# Antibody Fv design against Ferrous iron transport protein A

Target, Ferrous iron transport protein A: MENLRPLCLIPMGKTGSIKKITGKDIIKRRLMDLGFVEGTAVKAVRKSPTGDPTAYLVKGVLIALRKEEASMVLCVEGGVSNERGFPRGD

Starting Fv, numbered sequentially along its heavy (H:) and light (L:) chains: VH: QVQLQESGPGLVKPSETLSLTCTVSGFSISGHYWSWIRQPPGKGLEWIGYIYNSRSTNFHSPLKSRVTISVDTSKNQFSLKLSSVTAADTAVYYCAKGYLTDDPDSNKELKREYWGQGTLVTVSS VL: DIQMTQSPSSLSASVGDRVTITCRASENIHEILAWYQQKQGKAPKLLLYAADILADGVPSRFSGSGSGTDYTLTISSLQPEDFATYFCQHFFKDSRTFGQGTKLEIK

Predicted starting complex, target first:
Amino acid sequence: MENLRPLCLIPMGKTGSIKKITGKDIIKRRLMDLGFVEGTAVKAVRKSPTGDPTAYLVKGVLIALRKEEASMVLCVEGGVSNERGFPRGD
Amino acid sequence: QVQLQESGPGLVKPSETLSLTCTVSGFSISGHYWSWIRQPPGKGLEWIGYIYNSRSTNFHSPLKSRVTISVDTSKNQFSLKLSSVTAADTAVYYCAKGYLTDDPDSNKELKREYWGQGTLVTVSS
Amino acid sequence: DIQMTQSPSSLSASVGDRVTITCRASENIHEILAWYQQKQGKAPKLLLYAADILADGVPSRFSGSGSGTDYTLTISSLQPEDFATYFCQHFFKDSRTFGQGTKLEIK
């Protein structure tokens, strides 16, 4: 838990493992439908030219999230995914 | 079984350097978070800093200029040095192992936080 | 630094009571918060992390809630062994701060 961070603070090129989604039920449900669920690896791939939104790789799909949405996704930075296909970060 | 034990002088003179060592047994010190926390008598807890992967450090901002945390992997130990001490640095000092919950190779020890029993360091003339 | 303010500073309760302790952060900590129990003369013990996730081996009568700046620790049915001082701590942005503590006395 020492490396627990909101997804929006995971550096570009780094991976986090989703621990929970914070916030309201409606927005939380929508993020879960997009694949943001506990144990899933998420990689911060790149920011848009204006710095927001950021493209995240989750379950093989690129999903754009604004900072407000990404801040709701609580991650263990450098954690290893329960999902196949994502290597352990370091 | 993982155990942490603080060692070092219990009395330090003002302006000198407080130096403590935490000896870790039952677990390799490499690749994890190792922290120092202190508690002045009758008061609350104050985080001092951590070292991660034997290299990356982070310190409590008010203490940063006086704190060094280092690792000796050959002895499975990590250490605290706090320079220029005053009476305000009198406290029980704890070492601790960080809690990692999502390590896929994890065993029960990786999913637990471990603390030393604490050692009182008094700063007095 | 992010300041953590606990309330109350102390309280007394009877075995079987429901007890709540609150913790307020000076800014949003995104539920990156832990609760610790410390019995006199002992090192602190982790109870919860990420605001509401129970640490291994901690009884289910302990629970946490909150978001943003406001967080609560609840003991649903107080037991004699719960007599202790309780601390919250945030871990946001590599900063770490404990609350000042809440002393729980059992009548």

The structures and binding effects described here all came from a model's predictions, with nothing measured at the bench.

## Trial 1: H:G98->N / H:L100->W

H:G98->N / H:L100->W was predicted to diminish binding sharply. In CDR-H3, H:G98 had only grazed target E2, and H:L100 target M1 and N3. The variant could not be placed reliably on the target. Both replacements added bulk beside the target's N-terminus, so crowding was a possible cause.

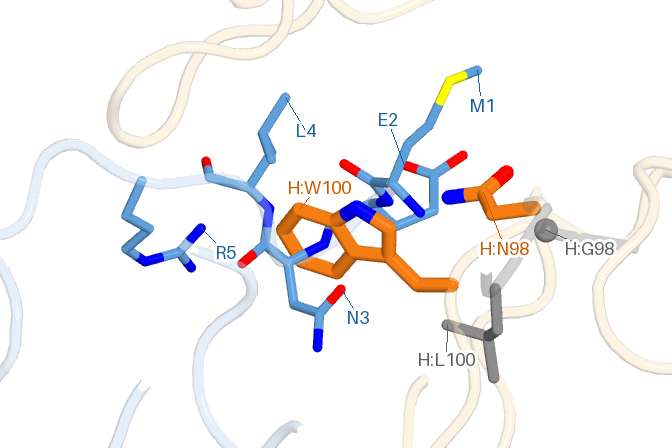
H:G98->N / H:L100->W overlaid on the parent pose near target M1, E2 and N3, with old side chains gray, new ones orange and target residues blue. Throughout, dashed lines are the polar contacts of just the one model drawn; the description keeps to bonds found in a majority of the models.

## Trial 2: L:I32->D / L:D52->Q

Computed binding fell steeply with L:I32->D / L:D52->Q. L:I32 in CDR-L1 had rested against target R5, P6 and L74, while L:D52 in CDR-L2 formed a salt bridge with target K20. No dependable pose emerged. Putting a carboxylate on a largely nonpolar patch and neutralizing a lysine's partner could each have been costly.

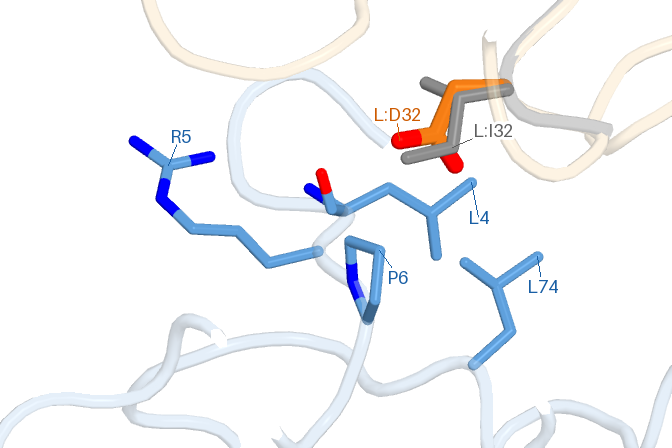
L:I32->D overlaid on the parent pose beside target L4, R5, P6 and L74.

## Trial 3: H:G98->T / L:D94->N

The H:G98->T / L:D94->N variant ranked far lower and had no trustworthy pose. L:D94 in CDR-L3 had lacked a steady target contact, and H:G98 had merely brushed target E2. Both replacements of this glycine accompanied large drops, hinting that the loop needed its small size or backbone freedom, though neither was tested alone.

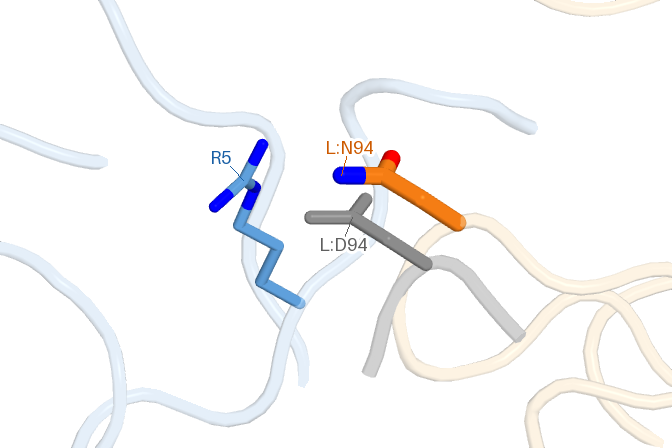
L:D94->N shown with target R5.

## Trial 4: H:Y99->I / H:E113->F

With H:Y99->I / H:E113->F, computed binding went down a long way. In CDR-H3, H:Y99 had lain against target M1 and shared a backbone hydrogen bond with it, while H:E113 sat near the like charge of target E2. The variant's placement was uncertain. Removing that repulsion might have helped, but a branched isoleucine or bulky phenylalanine may have disturbed the loop.

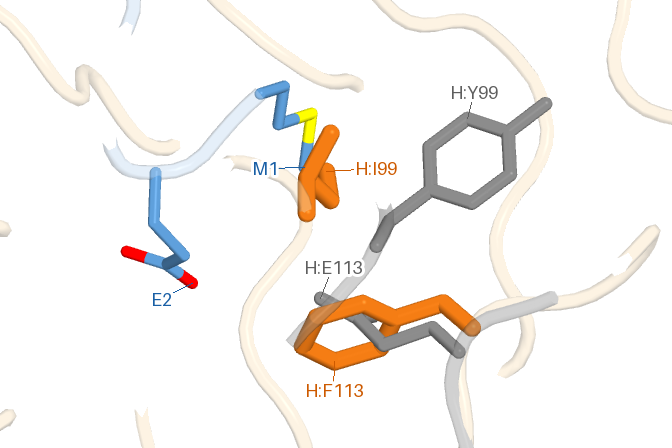
H:Y99->I / H:E113->F overlaid on the parent pose near target M1 and E2.

## Trial 5: H:D103->T / L:E31->D

H:D103->T / L:E31->D was predicted to boost binding, and the variant became the parent sequence. In CDR-L1, the shorter L:D31 kept the glutamate's salt bridge to target K20 and contact with T22, and also nestled against K20. In CDR-H3, position 103 went from no steady contact to a faint touch on target R88.

The pose shifted, bringing H:T101 against target V76 and L:A34 against target M1. A closer overall fit may have explained the gain, which could not be assigned to either replacement.

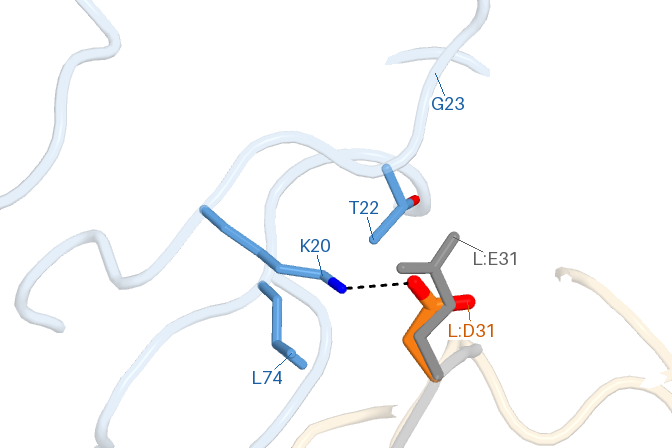
L:E31->D beside target K20, T22, G23 and L74.

## Trial 6: H:Y99->K / L:S95->T

The H:Y99->K / L:S95->T variant ranked higher and took over as the parent sequence. H:K99 lost the tyrosine's packing against target M1 but preserved the backbone hydrogen bonds, which by then reached both M1 and E2. Position 95 in CDR-L3 made no steady contact with either side chain. H:E113 no longer sat close to target E2, so reduced repulsion may have contributed.

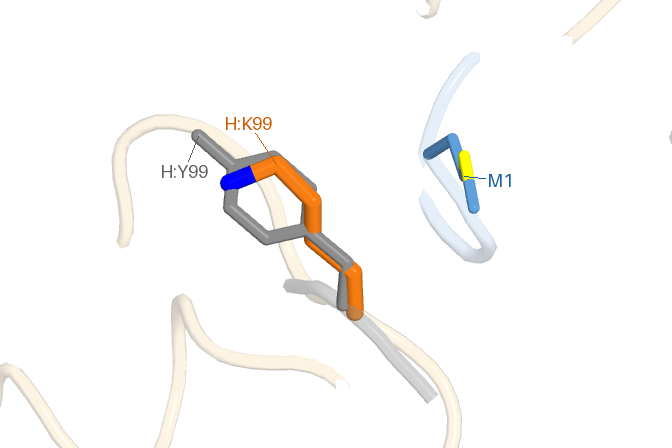
H:Y99->K next to target M1.

## Trial 7: L:D31->K / L:I32->W

A large drop in computed binding followed L:D31->K / L:I32->W. L:D31 had paired with target K20, and L:I32 had fitted against target L4, R5, P6 and L74. No reliable pose remained. Lysine would have faced another positive charge, and tryptophan may have been too large for the space isoleucine filled.

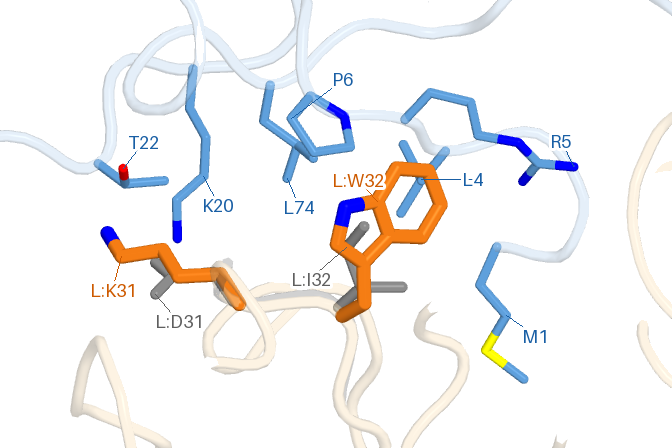
L:D31->K / L:I32->W overlaid on the parent pose near target L4, P6, K20, T22 and L74.

## Trial 8: H:Y52->D / L:A34->M

H:Y52->D / L:A34->M ranked far below the parent sequence. Position 52 in CDR-H2 had no steady target contact before or after, and L:M34 in CDR-L1 touched target M1 as the alanine had. However, the pose moved, breaking the hydrogen bonds from H:K99 to the backbone of target M1 and E2, and from H:T101 to that of M1.

New contacts, L:Y49 against target K19 and a salt bridge from L:D94 to target R5, did not appear to compensate. The longer methionine may have displaced the target's N-terminus.

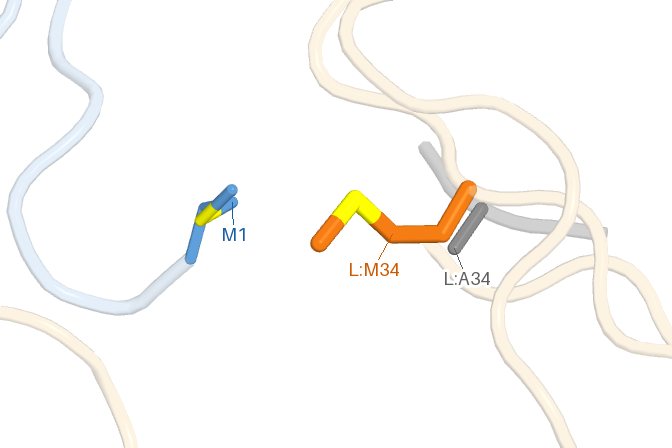
L:A34->M beside target M1.

## Trial 9: H:K99->R / L:I53->M

Computed binding went down heavily for H:K99->R / L:I53->M, and the model settled on no convincing pose. H:K99 had bonded to target M1 and E2 through its backbone, and L:I53 in CDR-L2 had leaned on target K19. The replacements preserved charge and nonpolar character, respectively, and the contacts did not explain so large a drop.

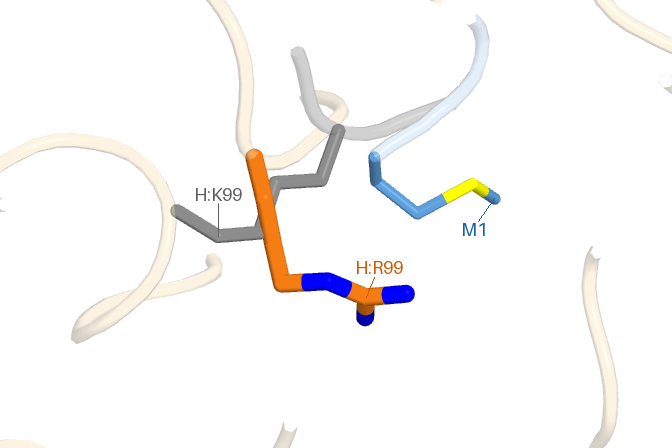
H:K99->R next to target M1.

## Trial 10: H:P104->N / L:D31->S

H:P104->N / L:D31->S left computed binding about level, and the parent sequence was retained. In CDR-H3, position 104 traded glancing contacts with target G79 and V80 for one with E83. L:S31 lost the salt bridge to target K20 and only skimmed T22. As the pose shifted, L:I32 left target P6, and L:A34 and framework L:L46 left target M1.

The contacts did not show why these losses were tolerated, but the salt bridge at position 31 seemed dispensable in this combination.

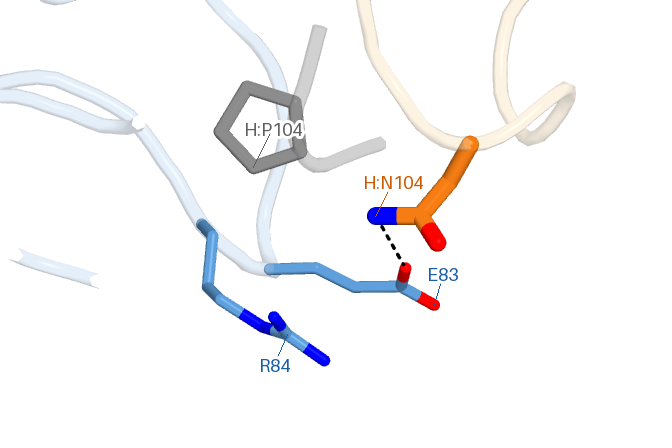
H:P104->N near target E83 and R84, with the parent overlaid on the new pose.

## Trial 11: L:D31->G / L:A51->M

L:D31->G / L:A51->M was predicted to diminish binding greatly. Glycine gave up the contacts with target K20 and T22, while L:M51 in CDR-L2 just grazed K20, like the alanine before it. The binder shifted, and H:K99 and H:T101 lost their hydrogen bonds to the target's N-terminal backbone.

Salt bridges formed from H:K99 to target E2 and from H:E109 to target K19, and H:L100 met target M1. As in trial 8, new ion pairs seemed a poor exchange for the backbone bonds.

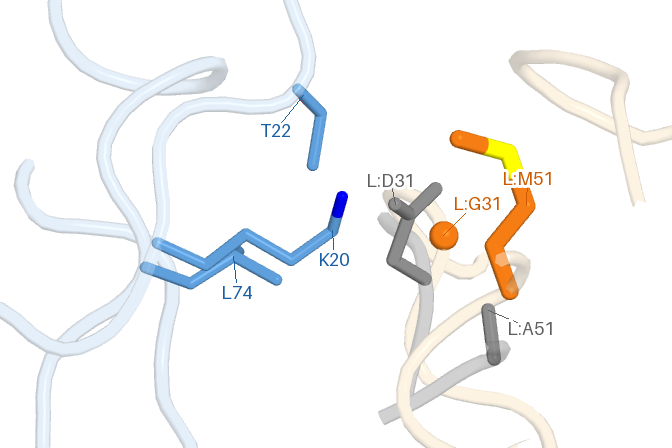
L:D31->G / L:A51->M near target K20, T22 and L74.

## Trial 12: H:E113->N / L:A55->E

Computed binding went up with H:E113->N / L:A55->E, and both replacements were carried into the parent sequence. H:E113 had lightly touched target M1, whereas H:N113 made no steady contact, nor did position 55 in CDR-L2 before or after. L:A34 and L:L46 also lost their packing against M1.

The contacts did not account for the gain. Removing an acid from the neighborhood of target E2 may have helped, but that replacement was not isolated.

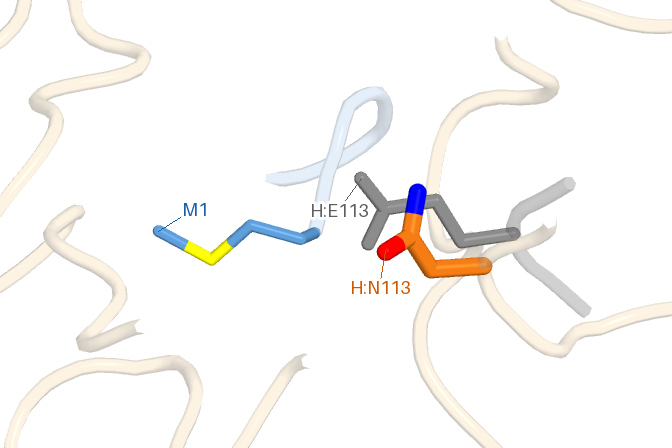
H:E113->N beside target M1.

## Trial 13: H:S35->T / L:D52->E

The H:S35->T / L:D52->E variant ranked about even with the parent sequence and was not adopted. Neither serine nor threonine at position 35 in CDR-H1 engaged the target steadily. L:E52 maintained the salt bridge to target K20, suggesting that this flexible lysine could accommodate an acid of either length.

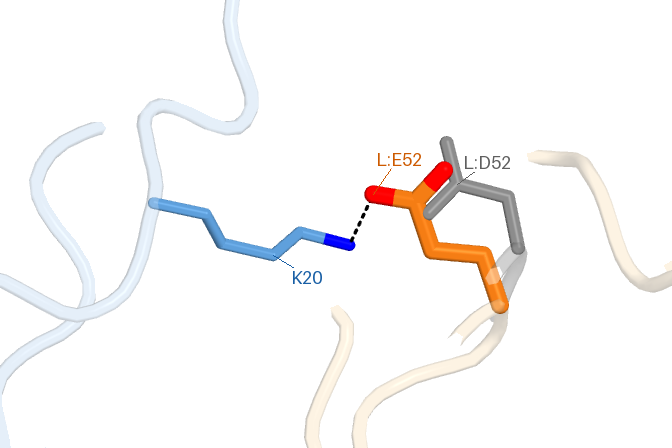
L:D52->E with target K20.

## Trial 14: H:K99->Y / H:D102->N

H:K99->Y / H:D102->N ranked lower, so the parent sequence stood. The restored tyrosine made the same backbone bonds to target M1 and E2 as the lysine, and both side chains lay against M1 in this background. In CDR-H3, position 102 moved from a slight touch on target K19 to packing against V76 as the pose shifted. The result agreed with trial 6 in favoring lysine over tyrosine, although losing the acid near K19 could also have mattered.

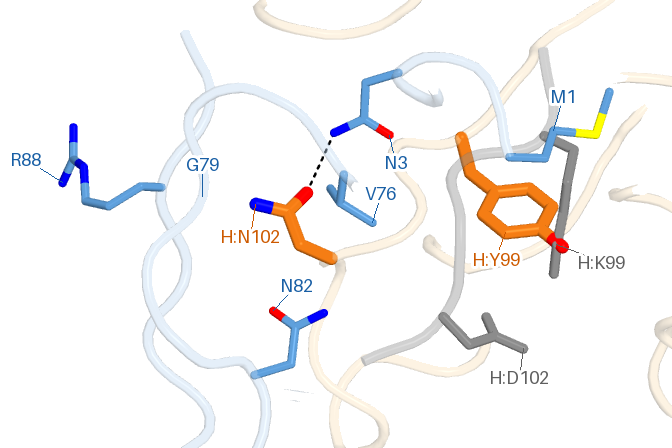
H:K99->Y / H:D102->N near target M1, N3 and V76, with the parent overlaid on the new pose.

## Trial 15: L:I53->P / L:R96->S

For L:I53->P / L:R96->S, computed binding dropped substantially. Proline lost the isoleucine's contact with target K19, and serine in CDR-L3 could not reproduce the arginine's salt bridge to target E2. In the altered pose, the hydrogen bonds from H:K99 to target E2 and H:T101 to target M1 disappeared, as did the packing of L:F91 against M1. L:R96 may have helped position the N-terminus, though proline could also have distorted CDR-L2.

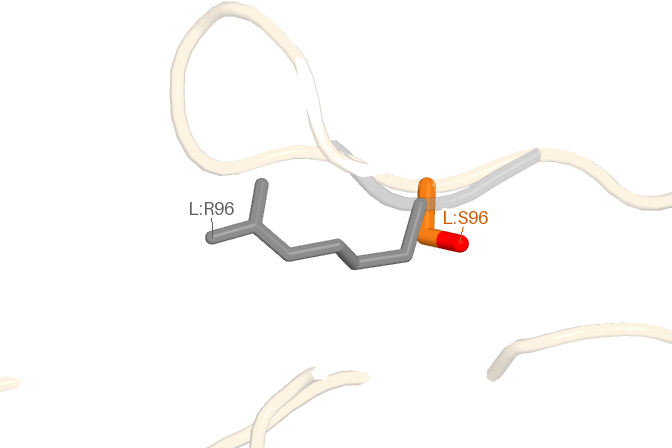
L:R96->S with the parent overlaid on the new pose and no target residue near enough to be drawn.

## Trial 16: L:D31->N / L:A51->K

L:D31->N / L:A51->K ranked much lower and yielded no credible pose. L:D31 had contacted target K20 and T22, and L:A51 had sat at the edge of K20. Since serine had been tolerated at position 31, losing the acid was probably not the whole cause. Both larger residues tried at position 51 accompanied steep drops, suggesting limited room, and lysine would also have repelled K20.

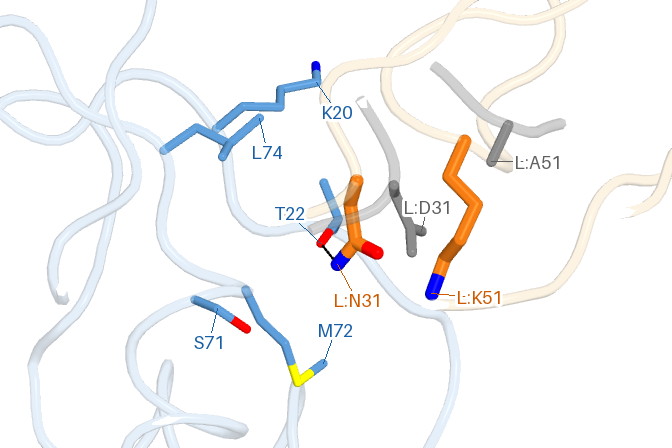
L:D31->N / L:A51->K overlaid on the parent pose near target K20, T22 and L74.

## The resulting design

The best design came from trial 12 and carried H:Y99->K / H:D103->T / H:E113->N / L:E31->D / L:A55->E / L:S95->T. It ranked far higher than the starting Fv, and its interface was predicted with confidence.

Final Fv: VH: QVQLQESGPGLVKPSETLSLTCTVSGFSISGHYWSWIRQPPGKGLEWIGYIYNSRSTNFHSPLKSRVTISVDTSKNQFSLKLSSVTAADTAVYYCAKGKLTDTPDSNKELKRNYWGQGTLVTVSS VL: DIQMTQSPSSLSASVGDRVTITCRASENIHDILAWYQQKQGKAPKLLLYAADILEDGVPSRFSGSGSGTDYTLTISSLQPEDFATYFCQHFFKDTRTFGQGTKLEIK

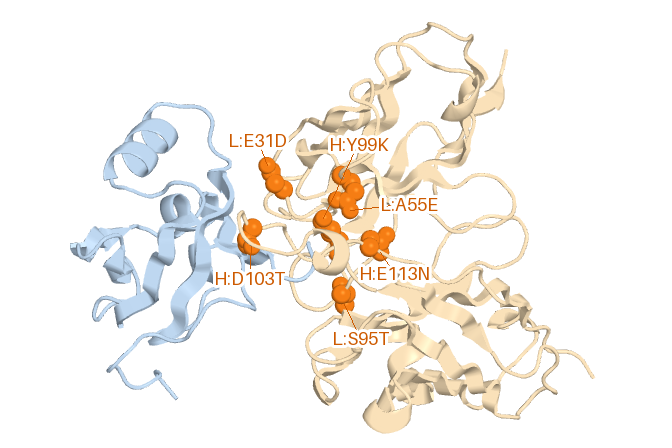
The whole final complex, with the target pale blue, the binder pale orange and side chains that differ from the start as orange spheres.

## What the predictions favored

The predictions favored a firm hold on the target's N-terminus. H:K99 bonded to the backbone of target M1 and E2, while the small hydroxyl-bearing H:T101 bonded to M1 and N3 and lay against L4, K19 and V76. Aromatic L:Y49 and L:F91 contacted M1, and E2 met H:Y33 and the positive charge of L:R96. Lysine fared best of the residues tried at H:99, and neutral asparagine at H:113.

Nonpolar side chains covered the adjoining surface: medium-sized L:I32 against target M1, L4, P6 and L74, L:F92 against P6 and L9, and L:I53 against K19. Target K20 took a backbone hydrogen bond from L:A50 and paired with acids at L:31 and L:52. Either acid suited L:52, and serine was tolerated at L:31 in one combination.

The predictions disfavored added bulk at H:G98, L:A34 and L:A51, an acid or large ring at L:I32, positive charge near target K20, and loss of L:I53 or L:R96. Every replacement was tested in a pair, so these preferences remained inferences. The most consistent warning was that whenever a modelled pose lost hydrogen bonds to the target's N-terminal backbone, computed binding fell sharply, even if new salt bridges formed.